Mutating an antibody Fv against a bacterial thioredoxin domain

The target is a thioredoxin domain-containing protein from candidate phyla bacteria: MLLFFYGEECPHCHRMMPLLDRLEAEHSVKFQRLETWHNAENARKLKEYDPGGEKCGGVPFFFNINTQAFVCGEVAYEDLLPLIGDAEEADA

The starting antibody Fv is: VH: QVQLQQSDAELVKPGASVKISCKASGYTFKMNYMHWVKQKPEQGLEWIGYIYTADGETKYNEKFKGKATLTADKSSSTAYMQLNSLTSEDSAVYFCKMPSSTYWGQGTTLTVSS VL: DIVMTQSQKFMSTSLGNRVSVTCKASQNIGSYLAWFQQKPGQSPKTLIYSASSRASGVPDRFTGSGSGTDFTLTINNVQSEDLAEYFCQQYYTDSYTFGGGTKLEIK

A model of the two together, with the target as the first chain:
């Protein structure tokens, strides 16, 4: 299960969305995209997977539930690749 | 819930500089935006700019370039706005706001008087 | 910059009534619009984001509608605590702008 936590008003998050679209297409994977700045349920999930903000402490935040791999902030396309290791076999 | 606590009101002379602080508590400050907004009673709200705390990226309203400088200290969860070359036109209430927070900071009243 | 226009600077109503505050964008901003409430002597707080989504803890008598260029904040069953100024804001661009505000008086 692959998660992307973002904010509606987050410029860094929106700049990552084209890269995420490309990753999904090229590697046949799917991210759940969870808006956290105005959605209380998704904000609770963010705190569950990043308790105390010890991983990223904000958005954009990319997370693989199965492997616990994560990526923080705006990064290059290649830096997203470690996220999709075991996940590409799970449900792509 | 994130709470934003701003520094106390300032009374300063024209030509001076001031540094207003905004401390965030609750969710971590490592990778978030802090926005600053100016309010004068008859002029409404003006967006000054933001700082993104992860990389220090700033974006300014063109009207405030050269007037405002935004910084942040992640270790203390505090954002700062320095206002330079103060004039009476800078007298206002200044708010900080994180987009993820329903509530803004309480506001800092700046009075520029000779 | 995207200009946000609130043509109604002042509005007056009675308890229990329904009021609508309008906001117009100078260009299509999709649904990237927020509404804020500022009660007298207080800091603003977020009421609505994404044009129509209520922020946490906001009563359901507040509703947002519209997309593109024309937006409306509707307050049903107006209460005495709704005495405030209401602002729209676009966040379609990184150079955010606010509407001029609408002050609501309750008689």
């Amino acid at each position: 299960m692959l998660l992307f936590f973002y904010g509606e008003e987050c410029p860094h998050c929106h700049r990552m969305m084209p890269l995420l679209d490309r990753l999904e297409a090229e590697h046949s994977v799917k991210f759940q995209r969870l808006e956290t700045w105005h959605n209380a349920e998704n904000a609770r999930k963010l705190k569950e997977y990043d308790p105390g903000g010890e991983k990223c402490g904000g958005v954009p935040f990319f997370f693989n539930i199965n492997t616990q791999a994560f990526v923080c902030g705006e990064v290059a396309y290649e830096d997203l690749l470690p996220l999709i290791g075991d996940a590409e076999e799970a449900d792509a | 819930q994130v709470q934003l606590q701003q520094s106390d009101a300032e009374l300063v002379k024209p030509g001076a500089s001031v540094k207003i602080s905004c401390k965030a508590s609750g969710y971590t400050f490592k990778m978030n935006y802090m926005h600053w907004v100016k309010q004068k009673p008859e002029q409404g709200l003006e967006w000054i700019g933001y700082i993104y705390t992860a990389d220090g990226e700033t974006k300014y309203n063109e009207k405030f370039k050269g007037k405002a400088t935004l910084t942040a200290d992640k270790s203390s969860s505090t954002a700062y706005m320095q206002l330079n070359s103060l004039t009476s036109e800078d007298s206002a209430v200044y708010f900080c706001k994180m987009p993820s927070s329903t509530y803004w900071g309480q506001g800092t009243t700046l009075t520029v008087s000779s | 910059d995207i200009v946000m226009t609130q043509s109604q600077k002042f509005m007056s109503t009675s308890l229990g009534n329904r009021v609508s505050v309008t906001c117009k964008a100078s260009q299509n901003i999709g649904s990237y619009l927020a509404w804020f409430q500022q009660k007298p002597g207080q800091s603003p707080k977020t009421l609505i984001y994404s044009a129509s989504s209520r922020a946490s803890g906001v009563p359901d008598r507040f509703t947002g509608s519209g997309s593109g260029t024309d937006f409306t904040l509707t307050i049903n069953n107006v209460q005495s605590e709704d005495l405030a100024e209401y602002f729209c804001q676009q966040y379609y661009t990184d150079s955010y702008t606010f509407g001029g505000g609408t002050k609501l008086e309750i008689k």

The site covers the target's Glu8 to Arg15 stretch, Trp37 and His38, the Gly53 to Pro60 loop, and Cys72 to Glu74. Antibody residues carry H: or L: for the heavy or light chain, and target residues have no prefix. Numbering is sequential along each chain.

All structures and outcomes here are computed, and none has been tested experimentally. Each candidate is built on and compared with the template, meaning the best design so far.

1. H:M31K ranks about level with the starting design, which remains the template. In CDR-H1, methionine lies against Cys56, Gly58, Val59, Pro60, Cys72 and Gly73, with a backbone hydrogen bond to Gly57. Lysine keeps only Cys56, Gly58 and Cys72, and H:Lys30 loses its bond to Gly53. The long lysine stem may replace enough of the packing.

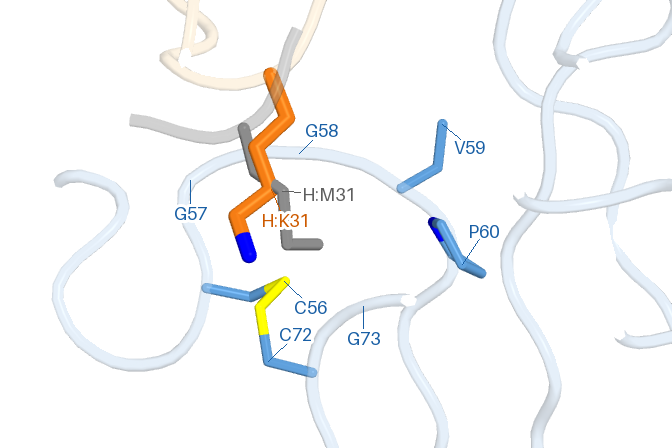
H:M31K beside Cys56 to Pro60 and Cys72, with the old side chain gray, the new one orange and target residues blue. Here and below, any dashes link polar atoms that lie close in one sampled model; the text follows the consensus of the predictions, so the two can differ.

2. H:Y33A/H:P99A comes out far behind in the prediction. H:Tyr33 contacts Cys10, Pro11, His12 and Trp37 and hydrogen bonds to His12, while H:Pro99 meets Glu9 and Trp37. The mutant cannot be placed reliably on the target. Losing the broad aromatic contact is a plausible cause, though the mutations are not separated.

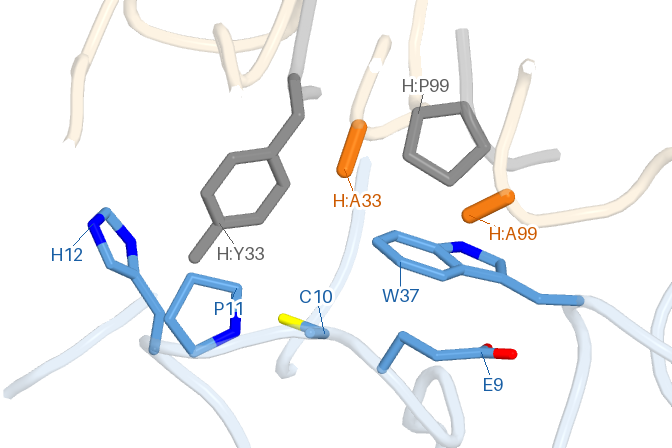
H:Y33A/H:P99A with Glu9 to His12 and Trp37.

3. H:Y27F/L:S50I also ranks far worse. The original residues rest against Lys47 and Glu8, respectively, and the mutant's binding geometry is too uncertain to interpret. A branched hydrocarbon could be a poor neighbor for charged Glu8, but that is a guess.

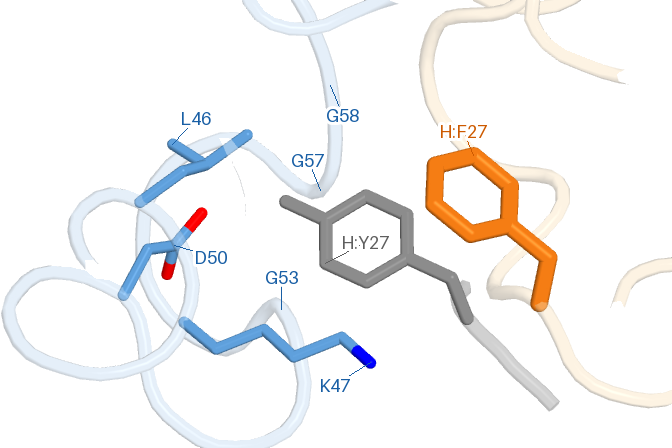
H:Y27F near Leu46, Lys47 and Asp50.

4. H:Y27L/H:E57S leaves computed binding about unchanged and is not kept. The Lys47 contact and the hydrogen bond from H:Glu57 to His12 disappear without replacement, as does the backbone bond between H:Met31 and Gly57. These interactions seem dispensable, which casts more suspicion on L:S50I in candidate 3.

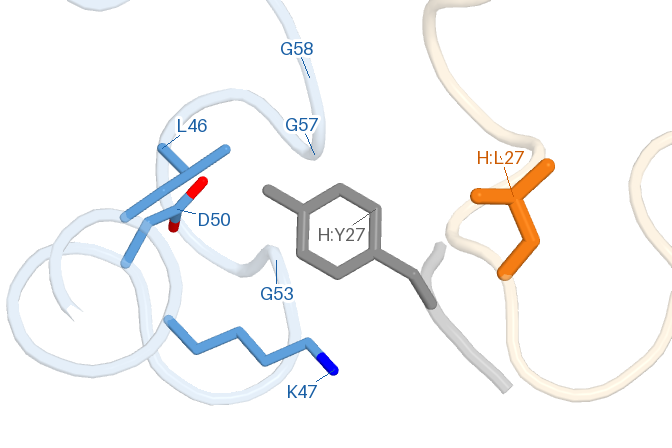
H:Y27L near Leu46, Lys47 and Asp50.

5. With L:Y32K, predicted affinity increases greatly, and this becomes the template. The CDR-L1 tyrosine only grazes Glu8 and His14, whereas lysine forms a salt bridge with Glu8. The gain comes despite H:Glu57 losing its His12 bond and H:Pro99 its Glu9 contact. Charge pairing may help, and so may removing a bulky ring that contributes little.

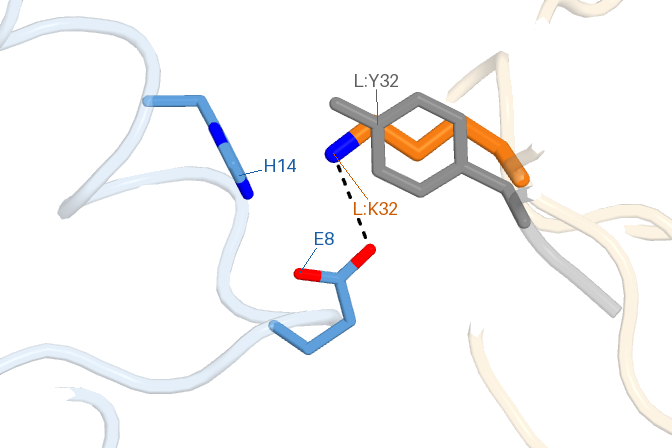
L:Y32K with Glu8 and His14.

6. H:D55S/L:Y91F underperforms in silico. Serine gives up the hydrogen bond from H:Asp55 to His12, although H:Glu57 picks one up. Phenylalanine still sits against Glu8 and Glu9 but has no hydroxyl to donate a bond to Glu8. Either polar loss could account for the decline.

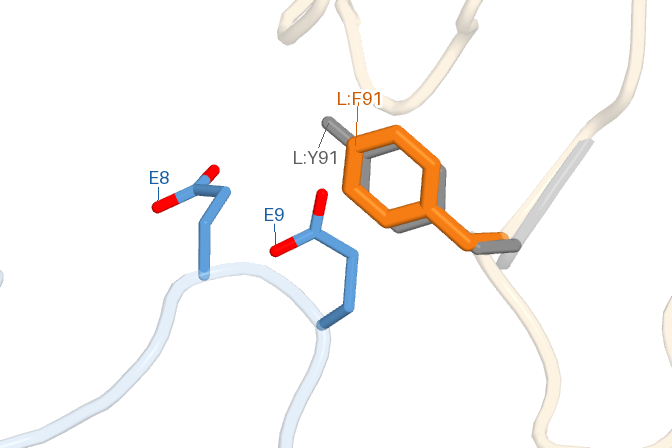
L:Y91F with Glu8 and Glu9.

7. L:Y49A/L:A55S comes out ahead in the prediction, and both mutations are carried forward. Framework residue L:Tyr49 touches His38 and hydrogen bonds to its backbone, while alanine keeps the contact without the bond. Position L:55 has no consistent target contact before or after. The contacts alone do not explain the gain, though a smaller residue may relieve crowding.

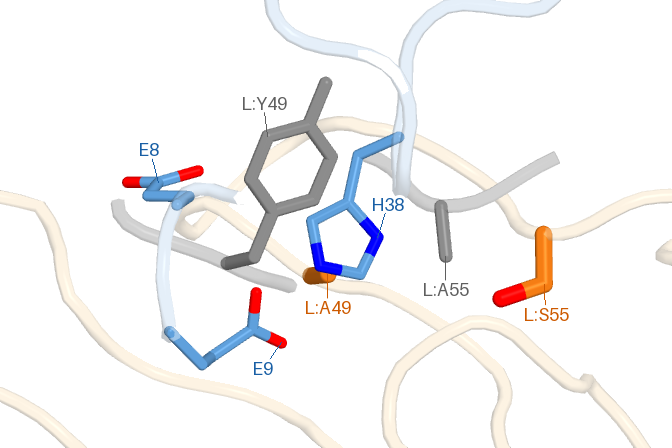
L:Y49A/L:A55S with Glu8, Glu9 and His38.

8. H:K30L makes computed binding go down. Lysine hydrogen bonds to the Gly53 backbone and lies along Cys56 and Gly57, but leucine retains only Gly57. Neighboring H:Met31 gains backbone bonds to Gly57 and Val59, apparently too little compensation. This loop seems to suit a long side chain with a donor at its tip.

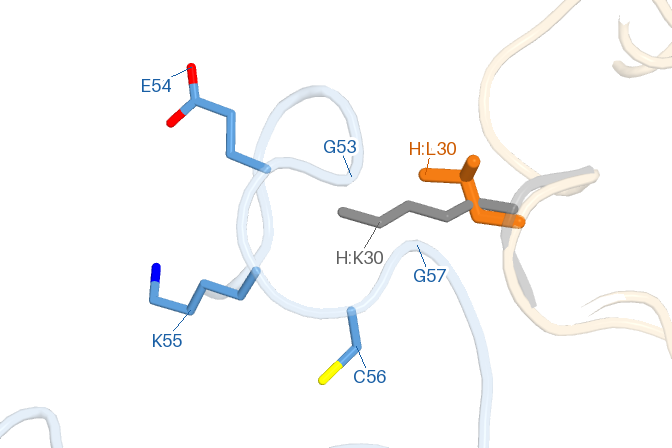
H:K30L beside Gly53 to Gly57.

9. H:Y50N/H:P99L ranks far worse than the template. Asparagine loses the tyrosine's contact with Pro11, and leucine only brushes Trp37, where proline was packed. H:Asp55 and H:Glu57 also lose interactions with His12. Both mutations weaken contacts between rings, so either could be responsible.

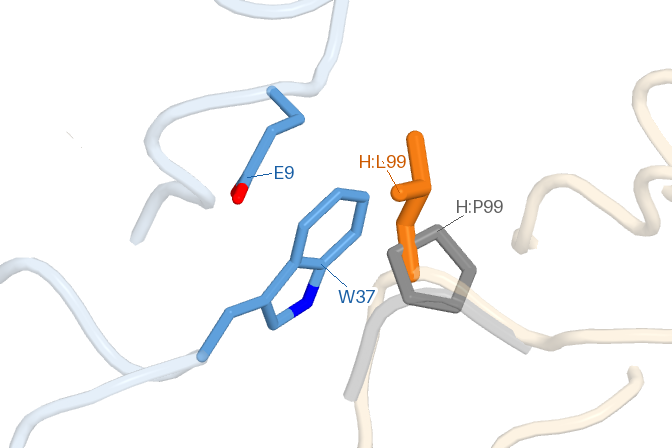
H:P99L with Glu9 and Trp37.

10. For H:Y33F/H:Y52F, predicted affinity decreases sharply. Both rings keep their packing, but H:33 loses its hydrogen bonds to the His12 side chain and backbone, and H:52 its bond to the Val59 backbone. The H:Asp55 bond to His12 and a salt bridge from H:Glu57 to Arg15 go too. At least one hydroxyl appears important, perhaps because it satisfies polar groups that the rings shield from water.

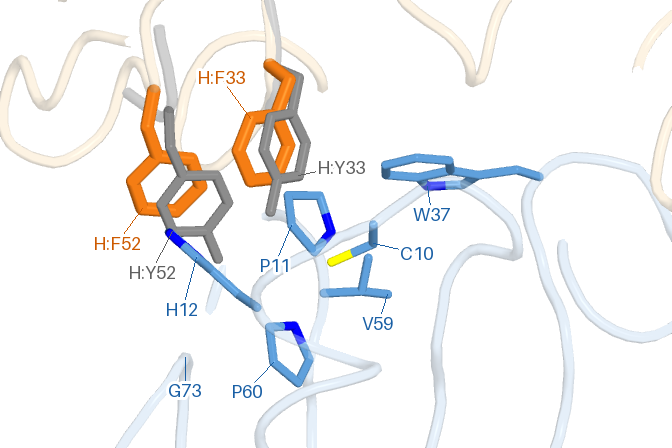
H:Y33F/H:Y52F with Cys10 to His12, Trp37 and Val59.

11. H:Y33A/H:S100N falls far behind in the prediction. Alanine loses the tyrosine's hold on Cys10, Pro11 and His12 and scarcely reaches Trp37. Asparagine touches Trp37, as serine does. Together with candidates 2 and 10, this points toward H:Tyr33 as an anchor, although none changes it alone.

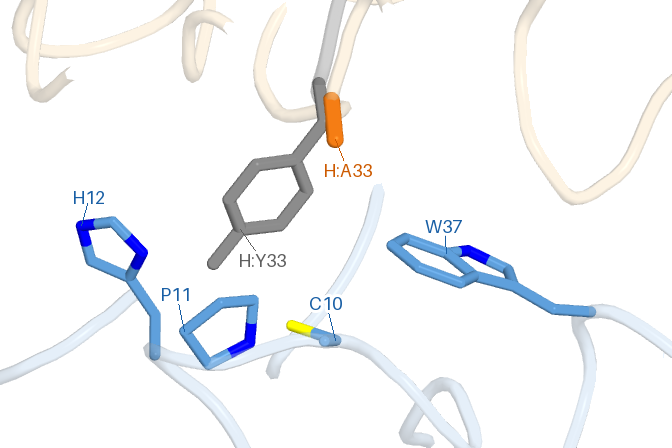
H:Y33A with Cys10, Pro11, His12 and Trp37.

12. H:Y50R/L:K32Q performs about the same in silico, so the template stays. Arginine makes only glancing contact with Pro11, glutamine gives up the Glu8 salt bridge, and H:Pro99 regains Glu9. Candidate 5 may therefore owe more to removing tyrosine than to adding charge, unless the two mutations here offset each other.

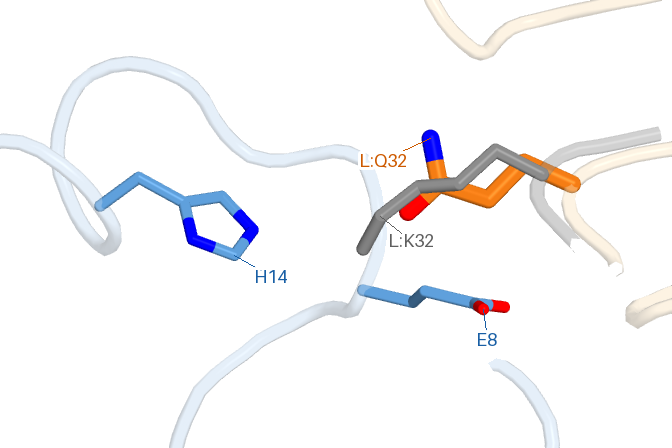
L:K32Q with Glu8 and His14.

13. H:S100K ranks worse. Serine and lysine both contact Trp37 from CDR-H3, so the contacts offer no clear explanation. The extra length or charge may be hard to accommodate.

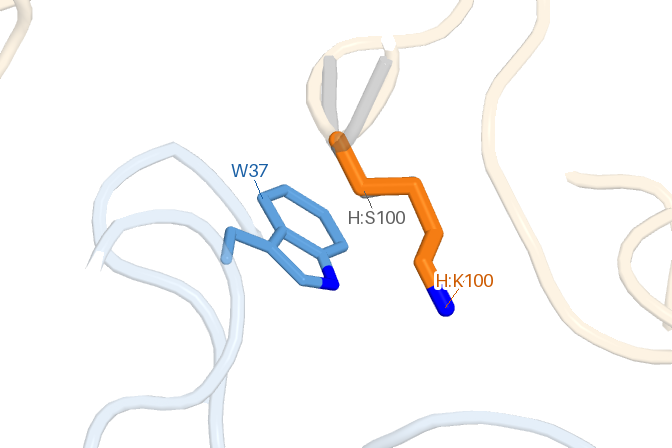
H:S100K beside Trp37.

14. With H:M31R/L:S53K, computed binding goes up, and both mutations join the template. Arginine keeps methionine's contacts with Cys56, Gly58, Val59 and Cys72, drops Gly73, and adds a hydrogen bond to the Cys56 backbone. In CDR-L2, lysine settles against His38, which serine hardly reaches. The new bond, the added packing or both may be helping.

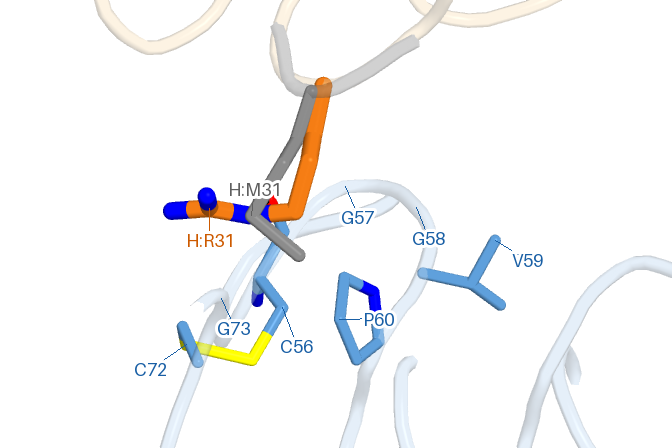
H:M31R with Cys56 to Pro60, Cys72 and Gly73.

15. H:R31L underperforms the new template in silico. Leucine covers the same residues and forms main-chain bonds with Gly57 and Val59, but loses the bond to Cys56. Since lysine only matched methionine earlier, arginine's advantage may lie in its reach and hydrogen bonding geometry more than its charge.

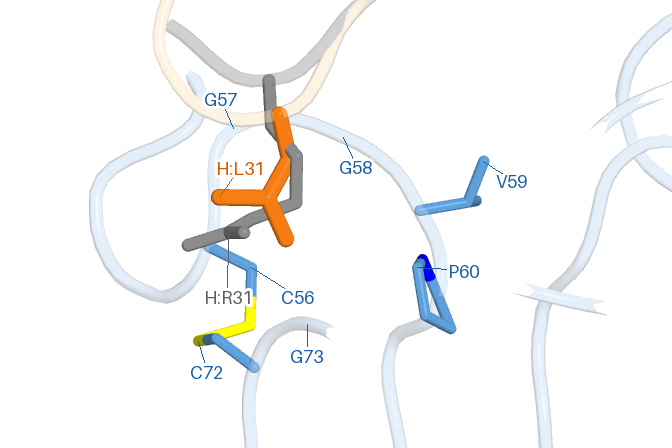
H:R31L with Cys56 to Pro60, Cys72 and Gly73.

16. L:A49Y sends computed binding far down. The restored tyrosine touches Glu8 as well as His38, but does not recover its earlier backbone bond, and H:Asp55 loses its bond to His12. Because L:Ser55 stays in place, this reversion isolates the value of alanine in this template. The ring may push the Fv into a less favorable fit.

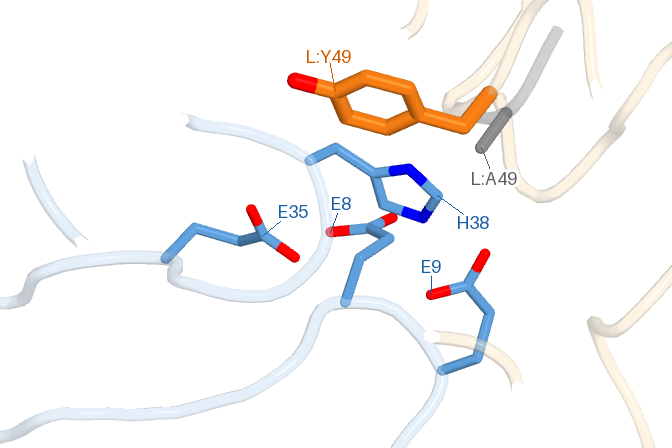
L:A49Y with Glu8, Glu9, Glu35 and His38.

17. H:Y50G comes out far behind in the prediction. Glycine loses Pro11, and H:Tyr33, H:Asp55 and H:Glu57 each lose an interaction with His12. New bonds from H:Arg31 to Gly57 and L:Ser55 to His38 do not make up for it. Given that arginine is tolerated in candidate 12, bulk here may support the surrounding side chains.

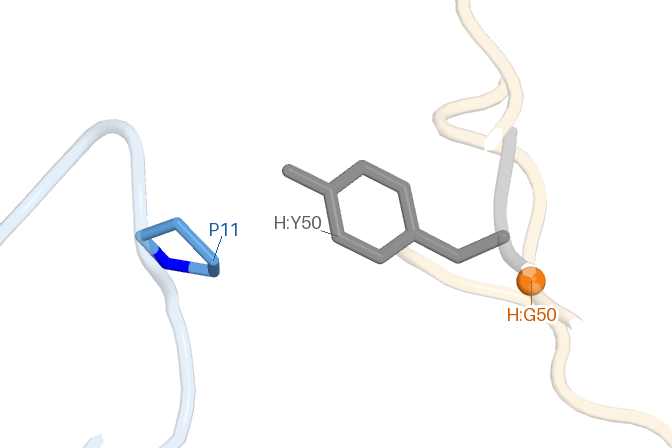
H:Y50G beside Pro11.

The best design overall is candidate 14, which carries H:M31R/L:Y32K/L:Y49A/L:S53K/L:A55S. It ranks far better than the start and has a confidently predicted interface.

Its sequence is: VH: QVQLQQSDAELVKPGASVKISCKASGYTFKRNYMHWVKQKPEQGLEWIGYIYTADGETKYNEKFKGKATLTADKSSSTAYMQLNSLTSEDSAVYFCKMPSSTYWGQGTTLTVSS VL: DIVMTQSQKFMSTSLGNRVSVTCKASQNIGSKLAWFQQKPGQSPKTLIASASKRSSGVPDRFTGSGSGTDFTLTINNVQSEDLAEYFCQQYYTDSYTFGGGTKLEIK

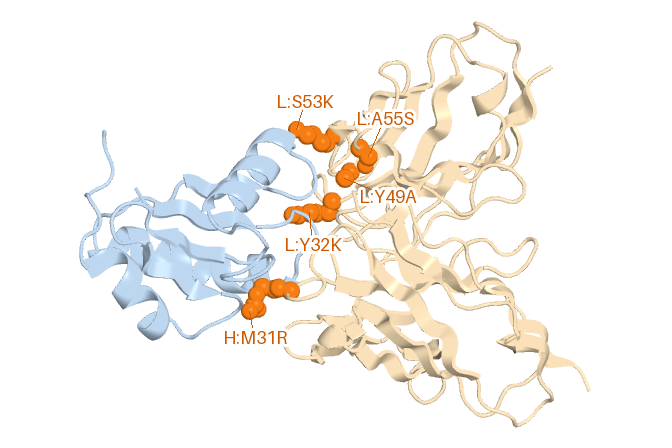
The final complex, with the target pale blue, the binder pale orange and side chains that differ from the start as orange spheres.

Against this target, the predictions favor a heavy-chain core that combines aromatic packing with hydrogen bonds. H:Tyr33 spans Cys10 to His12 and Trp37, H:Tyr52 reaches the Val59 backbone, and a large residue at H:50 sits by Pro11. Every candidate that loses the bond from H:Asp55 to His12 ranks worse. Along the Gly53 to Cys56 backbone, the long donors H:Lys30 and H:Arg31 are preferred, while compact H:Pro99 and H:Ser100 appear to suit Trp37.

On the light chain, the predictions favor a small residue at L:49 beside His38 and lysine over tyrosine at L:32. Glutamine may also serve there, and the Glu8 salt bridge is not a steady feature of the final model. Instead, Glu8 takes hydrogen bonds from L:Ser50 and L:Tyr91. These look worth keeping, as does L:Lys53, though the evidence comes from paired mutations.

The changes to avoid, as modelled, are tyrosine at L:49, glycine at H:50, leucine at H:30 or H:31, lysine at H:100, removing the hydroxyls of H:Tyr33 and H:Tyr52 together, and probably shrinking H:Tyr33.